# Interface edits in a minibinder against an HTH arsR-type domain-containing protein

The target was the HTH arsR-type domain-containing protein from Candidatus Lokiarchaeota archaeon.

Target sequence: MADVPDDYDKFKIIFMNSMILLILNEIFKNETITVSNIGETLDIYPGTILYHLNKLKELNLVRSTKNKAGKKIFLVNIELLKIYNNFFKEPDFSKLLQGI

Starting binder sequence: MKVLEEIKRVKYKDKELVMSKAIDENGEERLLVEVLLDGKVSVELKMPLDPSFEHFIIDIEEKSGKISKKIAVKIGFFAYFFYQRILENQ

Predicted complex (target, then binder):
Amino acid sequence: MADVPDDYDKFKIIFMNSMILLILNEIFKNETITVSNIGETLDIYPGTILYHLNKLKELNLVRSTKNKAGKKIFLVNIELLKIYNNFFKEPDFSKLLQGI
Amino acid sequence: MKVLEEIKRVKYKDKELVMSKAIDENGEERLLVEVLLDGKVSVELKMPLDPSFEHFIIDIEEKSGKISKKIAVKIGFFAYFFYQRILENQ
Repeated sequence: MADVPDDYDKFKIIFMNSMILLILNEIFKNETITVSNIGETLDIYPGTILYHLNKLKELNLVRSTKNKAGKKIFLVNIELLKIYNNFFKEPDFSKLLQGI
Repeated sequence: MKVLEEIKRVKYKDKELVMSKAIDENGEERLLVEVLLDGKVSVELKMPLDPSFEHFIIDIEEKSGKISKKIAVKIGFFAYFFYQRILENQ
């Protein structure tokens, strides 16, 4: 039926998409950062940010809530990220350098 | 920043990645990743050494503007996870 990615598929979706990694890093910098502020910081249209965050929500990597001002924010499932570390056995740094 | 120990060095043509354990001016140990183009540091990535994502952040300092934030952040995540695997095997 509809695919529910296992942990390996979730790992690939996240770490093959640099836009997702940029968004996650902004959330790590400020756990209560709003979608609007992520867009301002990265100079990216907020709709694009929200699109990626909603995809991460479908994968259970993030959940949405509201900050004290009532603005929508996303919180990262840290435990799931720790699990993804287990798939990271042989990083290909040469391939990363090739993509520069 | 003062480099304490080189962890990994990878070369590909005129490009080089050097991952090190380092100490900042406040005495905090960090994972430092330098990406060099033609022998010159083009971006610096600084991350915490501890394995907890509770304090995880990739500080990206672009020196040349020739390496995009997208590529830099990916290198940072790969380096951080690689280092965490090293720690788990100790």

All structures and binding outcomes described here were predicted by computation, and none was measured.

## 1. E54->K and F77->H

The binder edits E54->K, in a loop, and F77->H, in the helix, were expected to reduce affinity sharply, so the starting design remained the incumbent. Binder F77 had rested against target F15, L21 and F28, whereas E54 only grazed target E31. The candidate could not be placed reliably. A polar imidazole in that hydrophobic patch was the likelier cause, although the charge reversal may have contributed.

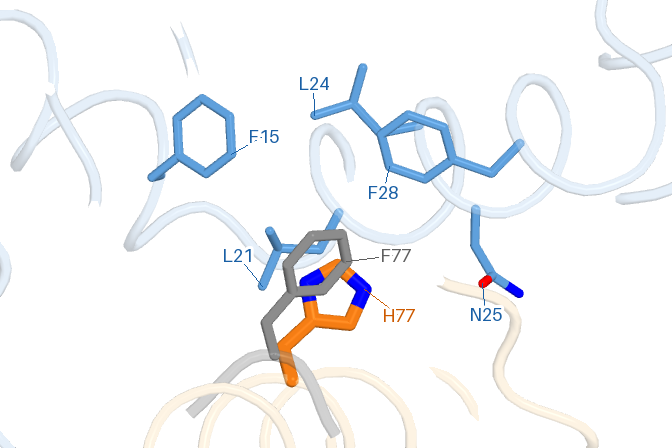
Binder F77->H beside target F15, L21, L24, N25 and F28, with the old side chain gray, the new one orange and target residues blue. Only one of the repeated predictions is pictured each time, with dashes for its possible hydrogen bonds; a bond that most other predictions lack is treated as absent in the text.

## 2. V73->G and F77->Y

With the helix edits V73->G and F77->Y, the modelled interface deteriorated severely, and the candidate was dropped. Binder V73 had contacted target L21, L22 and N25, sharing L21 with binder F77. No dependable binding mode emerged. Glycine removes side-chain packing and can destabilize a helix, while tyrosine would bring a hydroxyl into nonpolar surroundings; either could have been responsible.

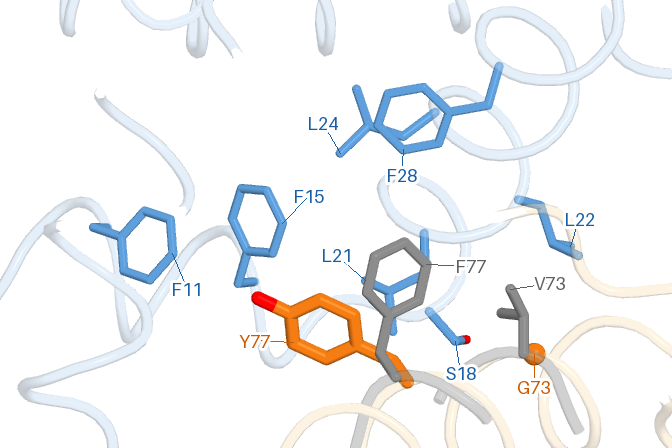
Binder F77->Y and V73->G with target F15, L21, L22, F28 and their neighbors.

## 3. I58->H and F77->V

Combining I58->H in a loop with F77->V in the helix greatly reduced predicted affinity, and the incumbent stood. Binder I58 had engaged target N25 through both packing and a backbone hydrogen bond. The new complex was too uncertain to assign contacts. Valine kept position 77 hydrophobic but was probably too short to span target F15, L21 and F28, though its effect was not separated from that of the histidine.

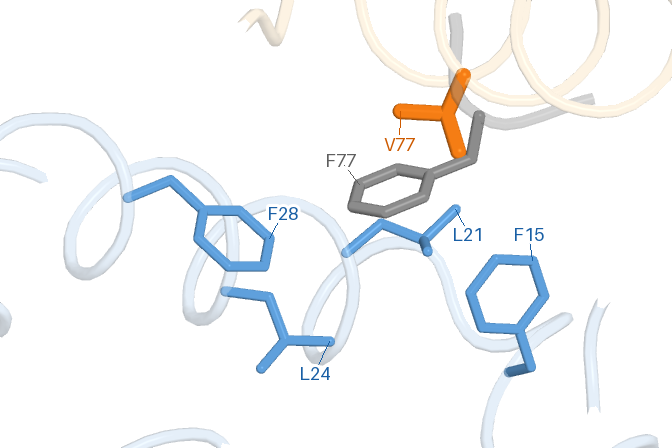
Binder F77->V facing target F15, L21, L24 and F28.

## 4. Y12->D and V73->Y

Y12->D in the first strand and V73->Y in the helix produced a much poorer modelled interface and were discarded. Binder Y12 had covered target L97 and Q98, a surface that a short, charged aspartate would be unlikely to shield. Tyrosine may also have overfilled the space beside target L21 and L22. Neither idea could be checked, because the candidate's position on the target was unresolved.

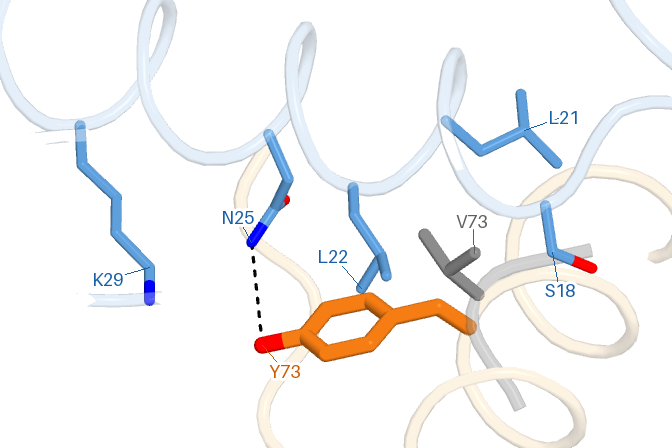
Binder V73->Y near target S18, L21, L22, N25 and K29.

## 5. I57->S and E88->K

The loop edit I57->S and the helix edit E88->K were together expected to enhance affinity substantially, and this candidate became the incumbent. Binder I57 had contacted target K29, and the smaller serine met both F28 and K29. Binder E88 had only skimmed target N85 and N86, whereas lysine formed a hydrogen bond to N86. A closer-fitting loop and an added polar anchor were both plausible explanations, but neither edit was tested alone.

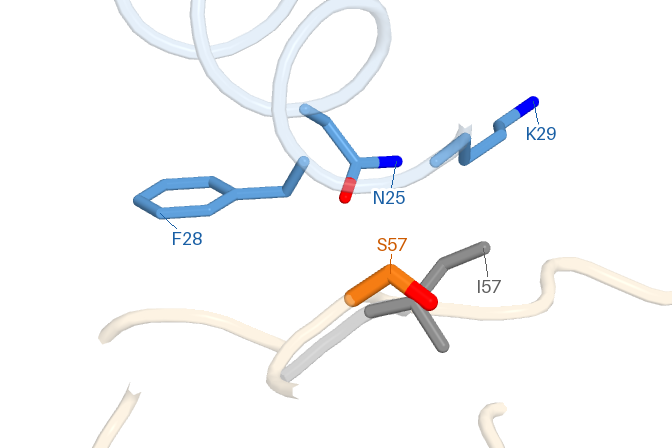
Binder I57->S alongside target N25, F28 and K29.

## 6. F53->V and V73->I

Against the new incumbent, F53->V in a loop and V73->I in the helix lowered predicted affinity and were not retained. Binder F53 had lain against target I78 and K82, but valine reached only L81. Isoleucine at 73 preserved the contacts with target L21, L22 and N25, while packing disappeared between binder I58 and target N25 and between binder K70 and target L22. Removing the aromatic ring at 53 was a plausible source of the decline.

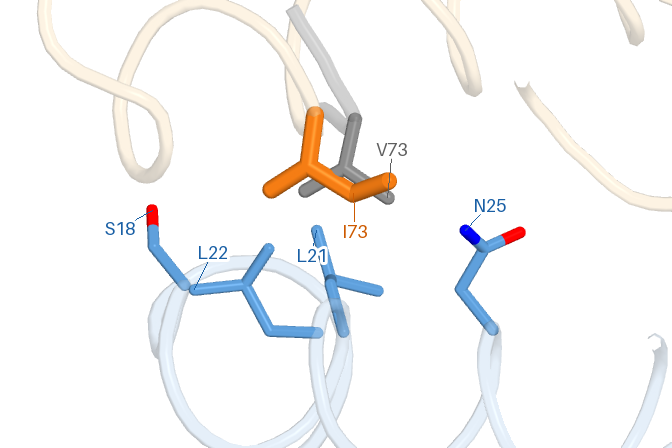
Binder V73->I among target S18, L21, L22 and N25.

## 7. F53->D and V73->Q

At the same positions, F53->D and V73->Q caused the modelled interface to deteriorate markedly, leaving the incumbent in place. No trustworthy arrangement of the complex was obtained. Both edits put polar groups where binder side chains had covered hydrophobic target residues, I78 at one site and L21 and L22 at the other. The cost of stripping water from those groups may have gone unrepaid.

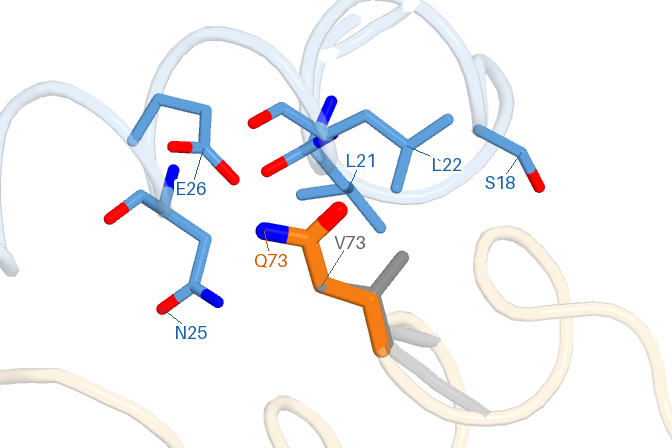
Binder V73->Q, overlaid on the earlier design's pose, with target S18, L21, L22, N25 and E26.

## 8. V10->L and F82->Y

The candidate carrying V10->L in the first strand and F82->Y in the helix had far lower predicted affinity and was rejected. Binder V10 had touched target F93, S94 and L97; leucine kept only F93. Tyrosine retained the contacts of F82 with target E90, P91 and F93. Binder F78 and A79 gained contact with target F93, and binder F81 lost target N85. These shifts suggested a disturbed fit around F93, despite the conservative chemistry of both edits.

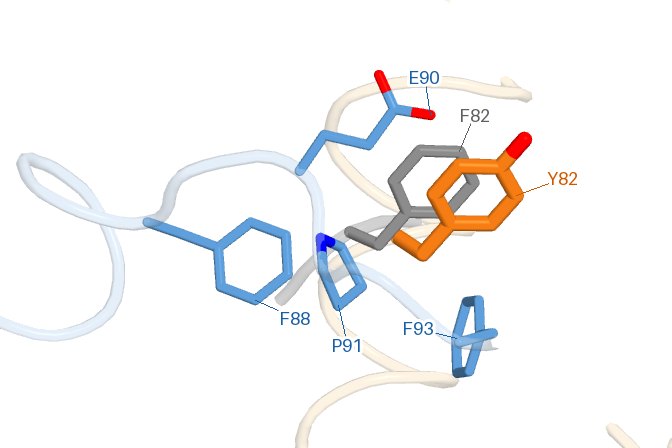
Binder F82->Y next to target F88, E90, P91 and F93.

## 9. F53->N and F56->W

Two loop edits, F53->N and F56->W, were expected to reduce affinity considerably and were set aside. Asparagine gave up target I78 and K82 without finding a stable partner, and tryptophan merely kept the contact with target F28. Packing of binder I58 on target N25 and of binder F81 on target N85 was also lost. The larger ring at 56 apparently could not make up for the missing one at 53.

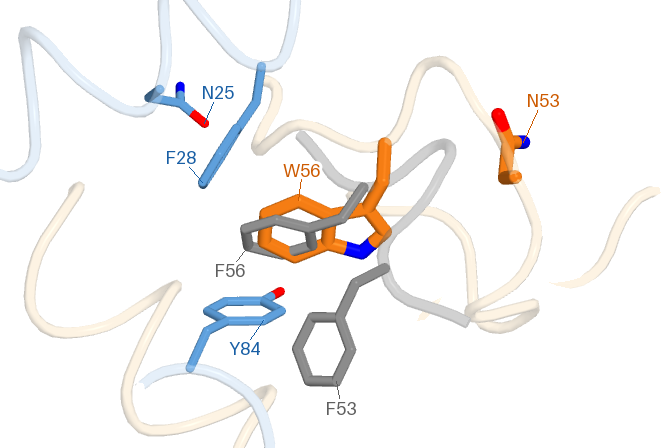
Binder F53->N and F56->W with target N25, F28 and Y84, the old binder superimposed on the new pose.

## 10. S52->I and F56->N

After S52->I and F56->N in the same loop, the modelled interface deteriorated, and the incumbent was kept. Binder F56 had been seated against target F28, while S52 had no consistent partner. The new isoleucine and asparagine each only brushed F28. Two marginal contacts seemed a poor substitute for packing between aromatic side chains, and binder I58 also lost its packing with target N25.

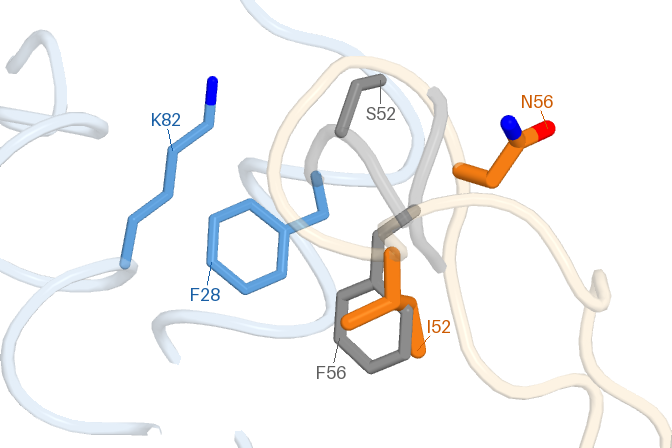
Binder F56->N and S52->I near target F28 and K82.

## 11. I58->V and V73->I

I58->V in the loop and V73->I in the helix left predicted affinity essentially unchanged, so neither was adopted. Binder V58 lost the packing against target N25 but kept the backbone hydrogen bond, which does not require a particular side chain. Binder I73 still met target L21, L22 and N25. Both sites appeared to tolerate a similar branched aliphatic residue, which pointed toward F53->V as the main liability in candidate 6.

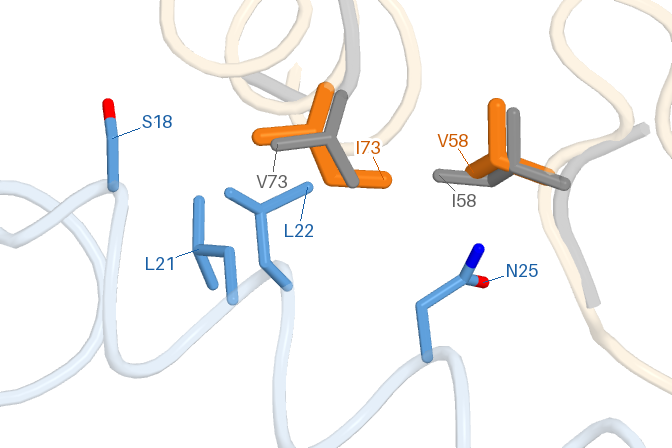
Binder V73->I and I58->V beside target S18, L21, L22 and N25.

## 12. K70->N and K74->L

The helix edits K70->N and K74->L brought a large fall in predicted affinity and were not carried forward. Binder K70 had contacted target S18 and L22; asparagine hydrogen-bonded to S18 but no longer reached L22. Leucine at 74 maintained contact with target L21 and L96. These modest changes did not explain the size of the fall, although removing two positive charges may have mattered.

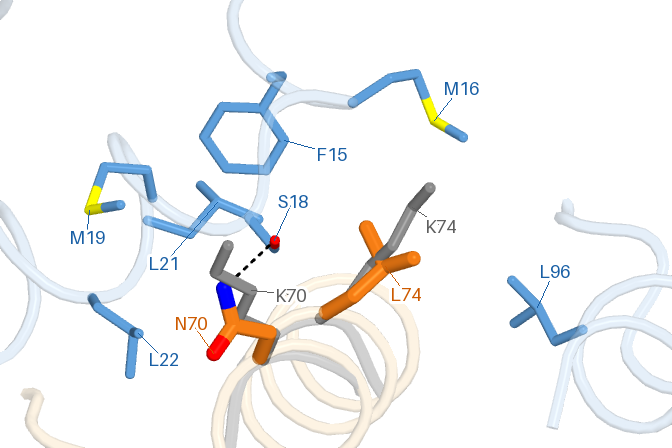
Binder K74->L and K70->N with target residues including S18, L21, L22 and L96.

## 13. I58->T and K70->L

When I58->T in the loop was paired with K70->L in the helix, the modelled interface deteriorated greatly, and the incumbent held. Threonine kept the backbone hydrogen bond to target N25 but lost the packing, as valine had. Leucine retained target S18 and L22, adding contact with target M19 and a backbone hydrogen bond to S18. The contacts thus offered little explanation. Loss of binder K70 was shared with candidate 12, making it a possible but unproven cause.

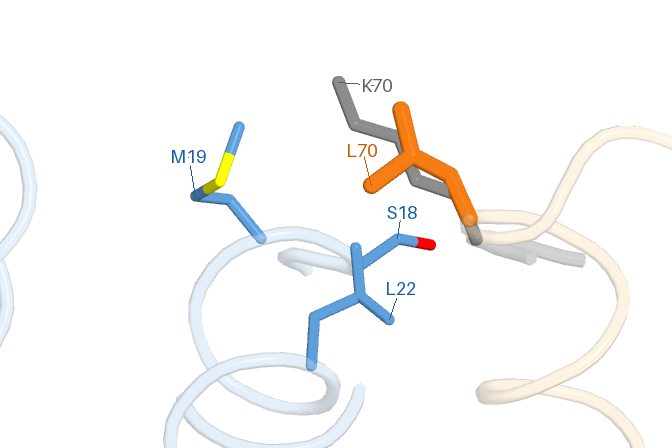
Binder K70->L facing target S18, M19 and L22.

## 14. A79->Y and F81->D

A79->Y and F81->D, both in the helix, were expected to reduce affinity drastically and were discarded. Binder F81 had nestled among target F15, N85 and F88, while A79 lay at the fringe of target F93. The candidate found no well-defined placement. A carboxylate would probably be poorly accommodated between those aromatic rings, and tyrosine may have been too bulky for the alanine site.

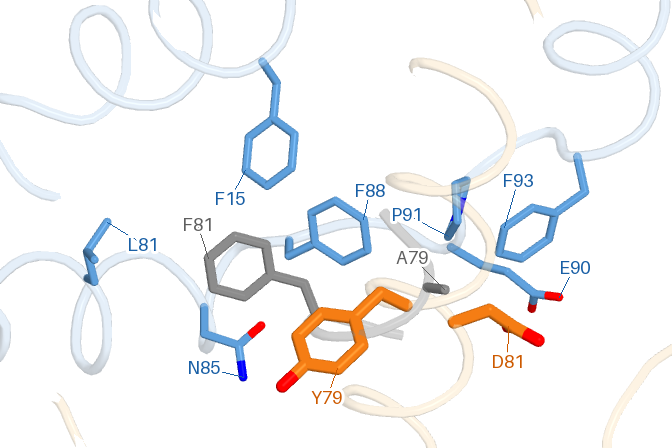
Binder F81->D and A79->Y, overlaid on the earlier design's pose, with target residues including F15, N85, F88 and F93.

## 15. K11->R and V73->I

With K11->R in the first strand and V73->I in the helix, the modelled interface was comparable to that of the incumbent, which was retained. Arginine, like lysine, made only glancing contact with target S94 and L97, and isoleucine again met target L21, L22 and N25. Binder I58 and K70 lost packing with target N25 and L22, respectively, as in candidate 6, suggesting that those losses alone cost little.

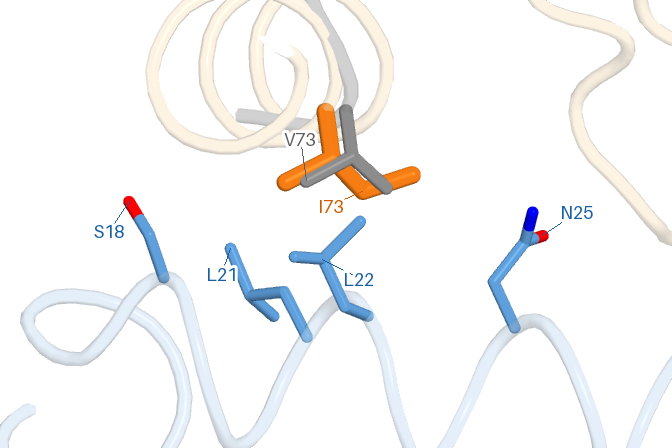
Binder V73->I against target S18, L21, L22 and N25.

## 16. K69->Y and F78->I

Introducing K69->Y and F78->I into the helix reduced predicted affinity, and the candidate was dropped. Tyrosine made fuller contact with target L22 than lysine had. Isoleucine at 78 kept target P91 and L96 but exchanged F15 for F93. Binder M19 also lost target F93, and binder K74 lost target L96. An aromatic ring reaching target F15 may have been worth more than the added contact at 69.

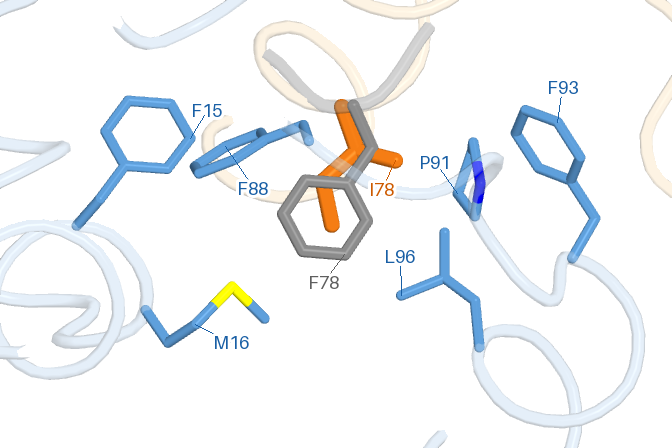
Binder F78->I amid target F15, M16, F88, P91, F93 and L96.

## 17. V10->S and V73->F

V10->S in the first strand and V73->F in the helix made the modelled interface far worse, so the incumbent was unchanged. The bound geometry could not be established. Serine presumably covered target F93 and L97 less well than valine had. Phenylalanine, like tyrosine earlier, may have crowded target L21, L22 and N25, although both aromatic substitutions were accompanied by a polar edit in the strand.

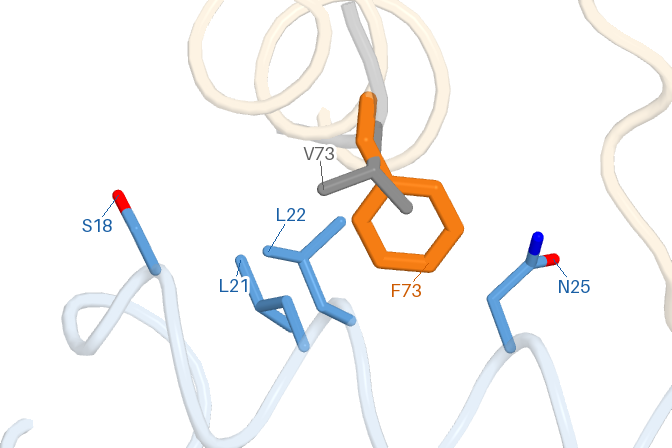
Binder V73->F near target S18, L21, L22 and N25.

## 18. F78->Y and Q84->N

With the helix edits F78->Y and Q84->N, the modelled interface improved, and the candidate replaced the incumbent. Tyrosine preserved the ring's contacts with target F15, P91 and L96, added F88, and hydrogen-bonded to the backbone of F15. Binder F77 also gained contact with target N25. Position 84 remained only marginally in touch with target N85. A hydroxyl with a backbone partner was therefore the likelier source of the gain, although the edits were not separated.

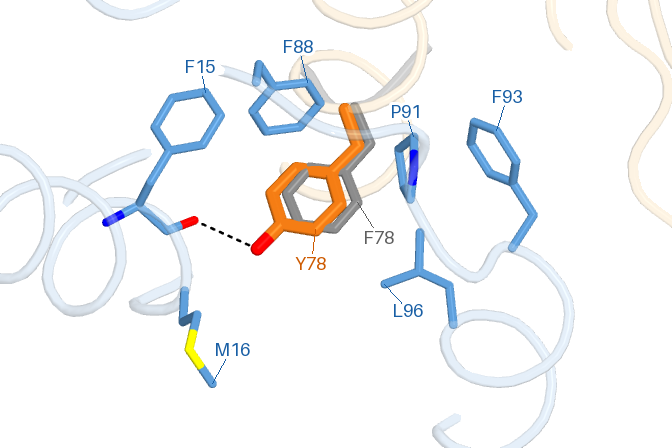
Binder F78->Y among target F15, M16, F88, P91, F93 and L96.

## 19. Y12->F and V35->L

Y12->F and V35->L, in the first and third strands, had no appreciable effect on predicted affinity and were not adopted. Phenylalanine covered target L97 and Q98 just as tyrosine had, suggesting that the hydroxyl was dispensable here. Binder position 35 stayed peripheral, with valine grazing target L97 and I100 and leucine only I100.

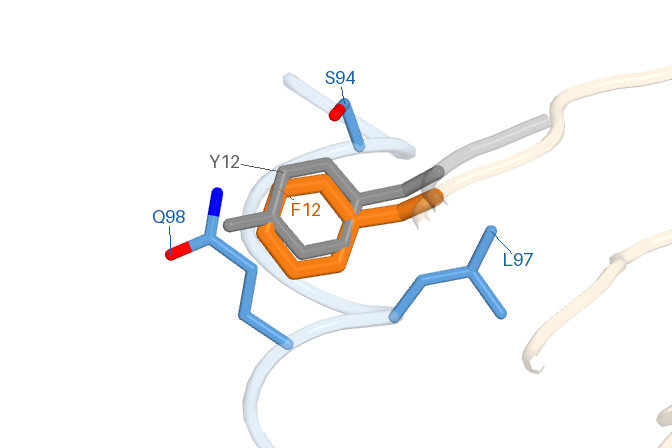
Binder Y12->F beside target S94, L97 and Q98.

## Final design and predicted target preferences

The best design was candidate 18, which carried I57->S, F78->Y, Q84->N and E88->K. Its interface was modelled with confidence, and its predicted affinity was far above that of the starting design.

Final binder sequence: MKVLEEIKRVKYKDKELVMSKAIDENGEERLLVEVLLDGKVSVELKMPLDPSFEHFSIDIEEKSGKISKKIAVKIGFYAYFFYNRILKNQ

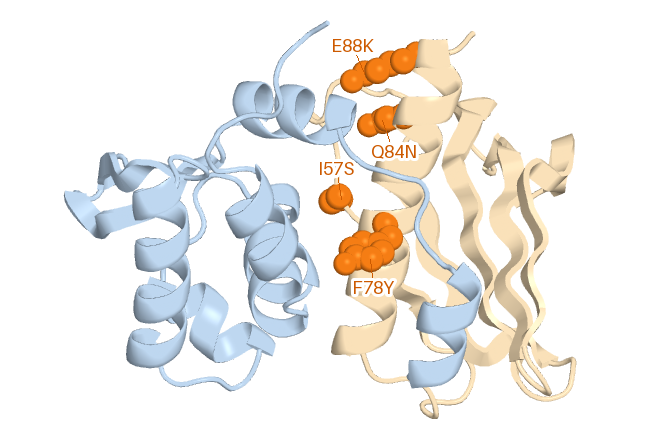
The whole final complex, with the target pale blue, the binder pale orange and side chains that differ from the start as orange spheres.

Because edits came in pairs, preferences at single positions remained inferences. The predictions favored an aromatic face on the binder helix, with F77, Y78 and F81 gathered around target F15, and F82 beside target P91 and F93. In the binder loop, they favored phenylalanines at 53 and 56 to cover target F28, I78 and K82. On the first strand, valine at 10 and either tyrosine or phenylalanine at 12 suited the target surface from F93 to Q98. Valine or isoleucine served at binder positions 58 and 73.

The favored polar residues were binder S57 beside target F28 and K29, Y78 bonded to the backbone of target F15, and K88 bonded to target N86, with the lysines at 70 and 74 retained. Designs fared worse in the predictions when they replaced the aromatic anchors with smaller or charged residues, changed binder V10, or put glycine, glutamine or an aromatic ring at 73. Added contacts alone did not ensure a gain: the favored designs kept the hydrophobic core and supplemented it with well-placed hydrogen bonds.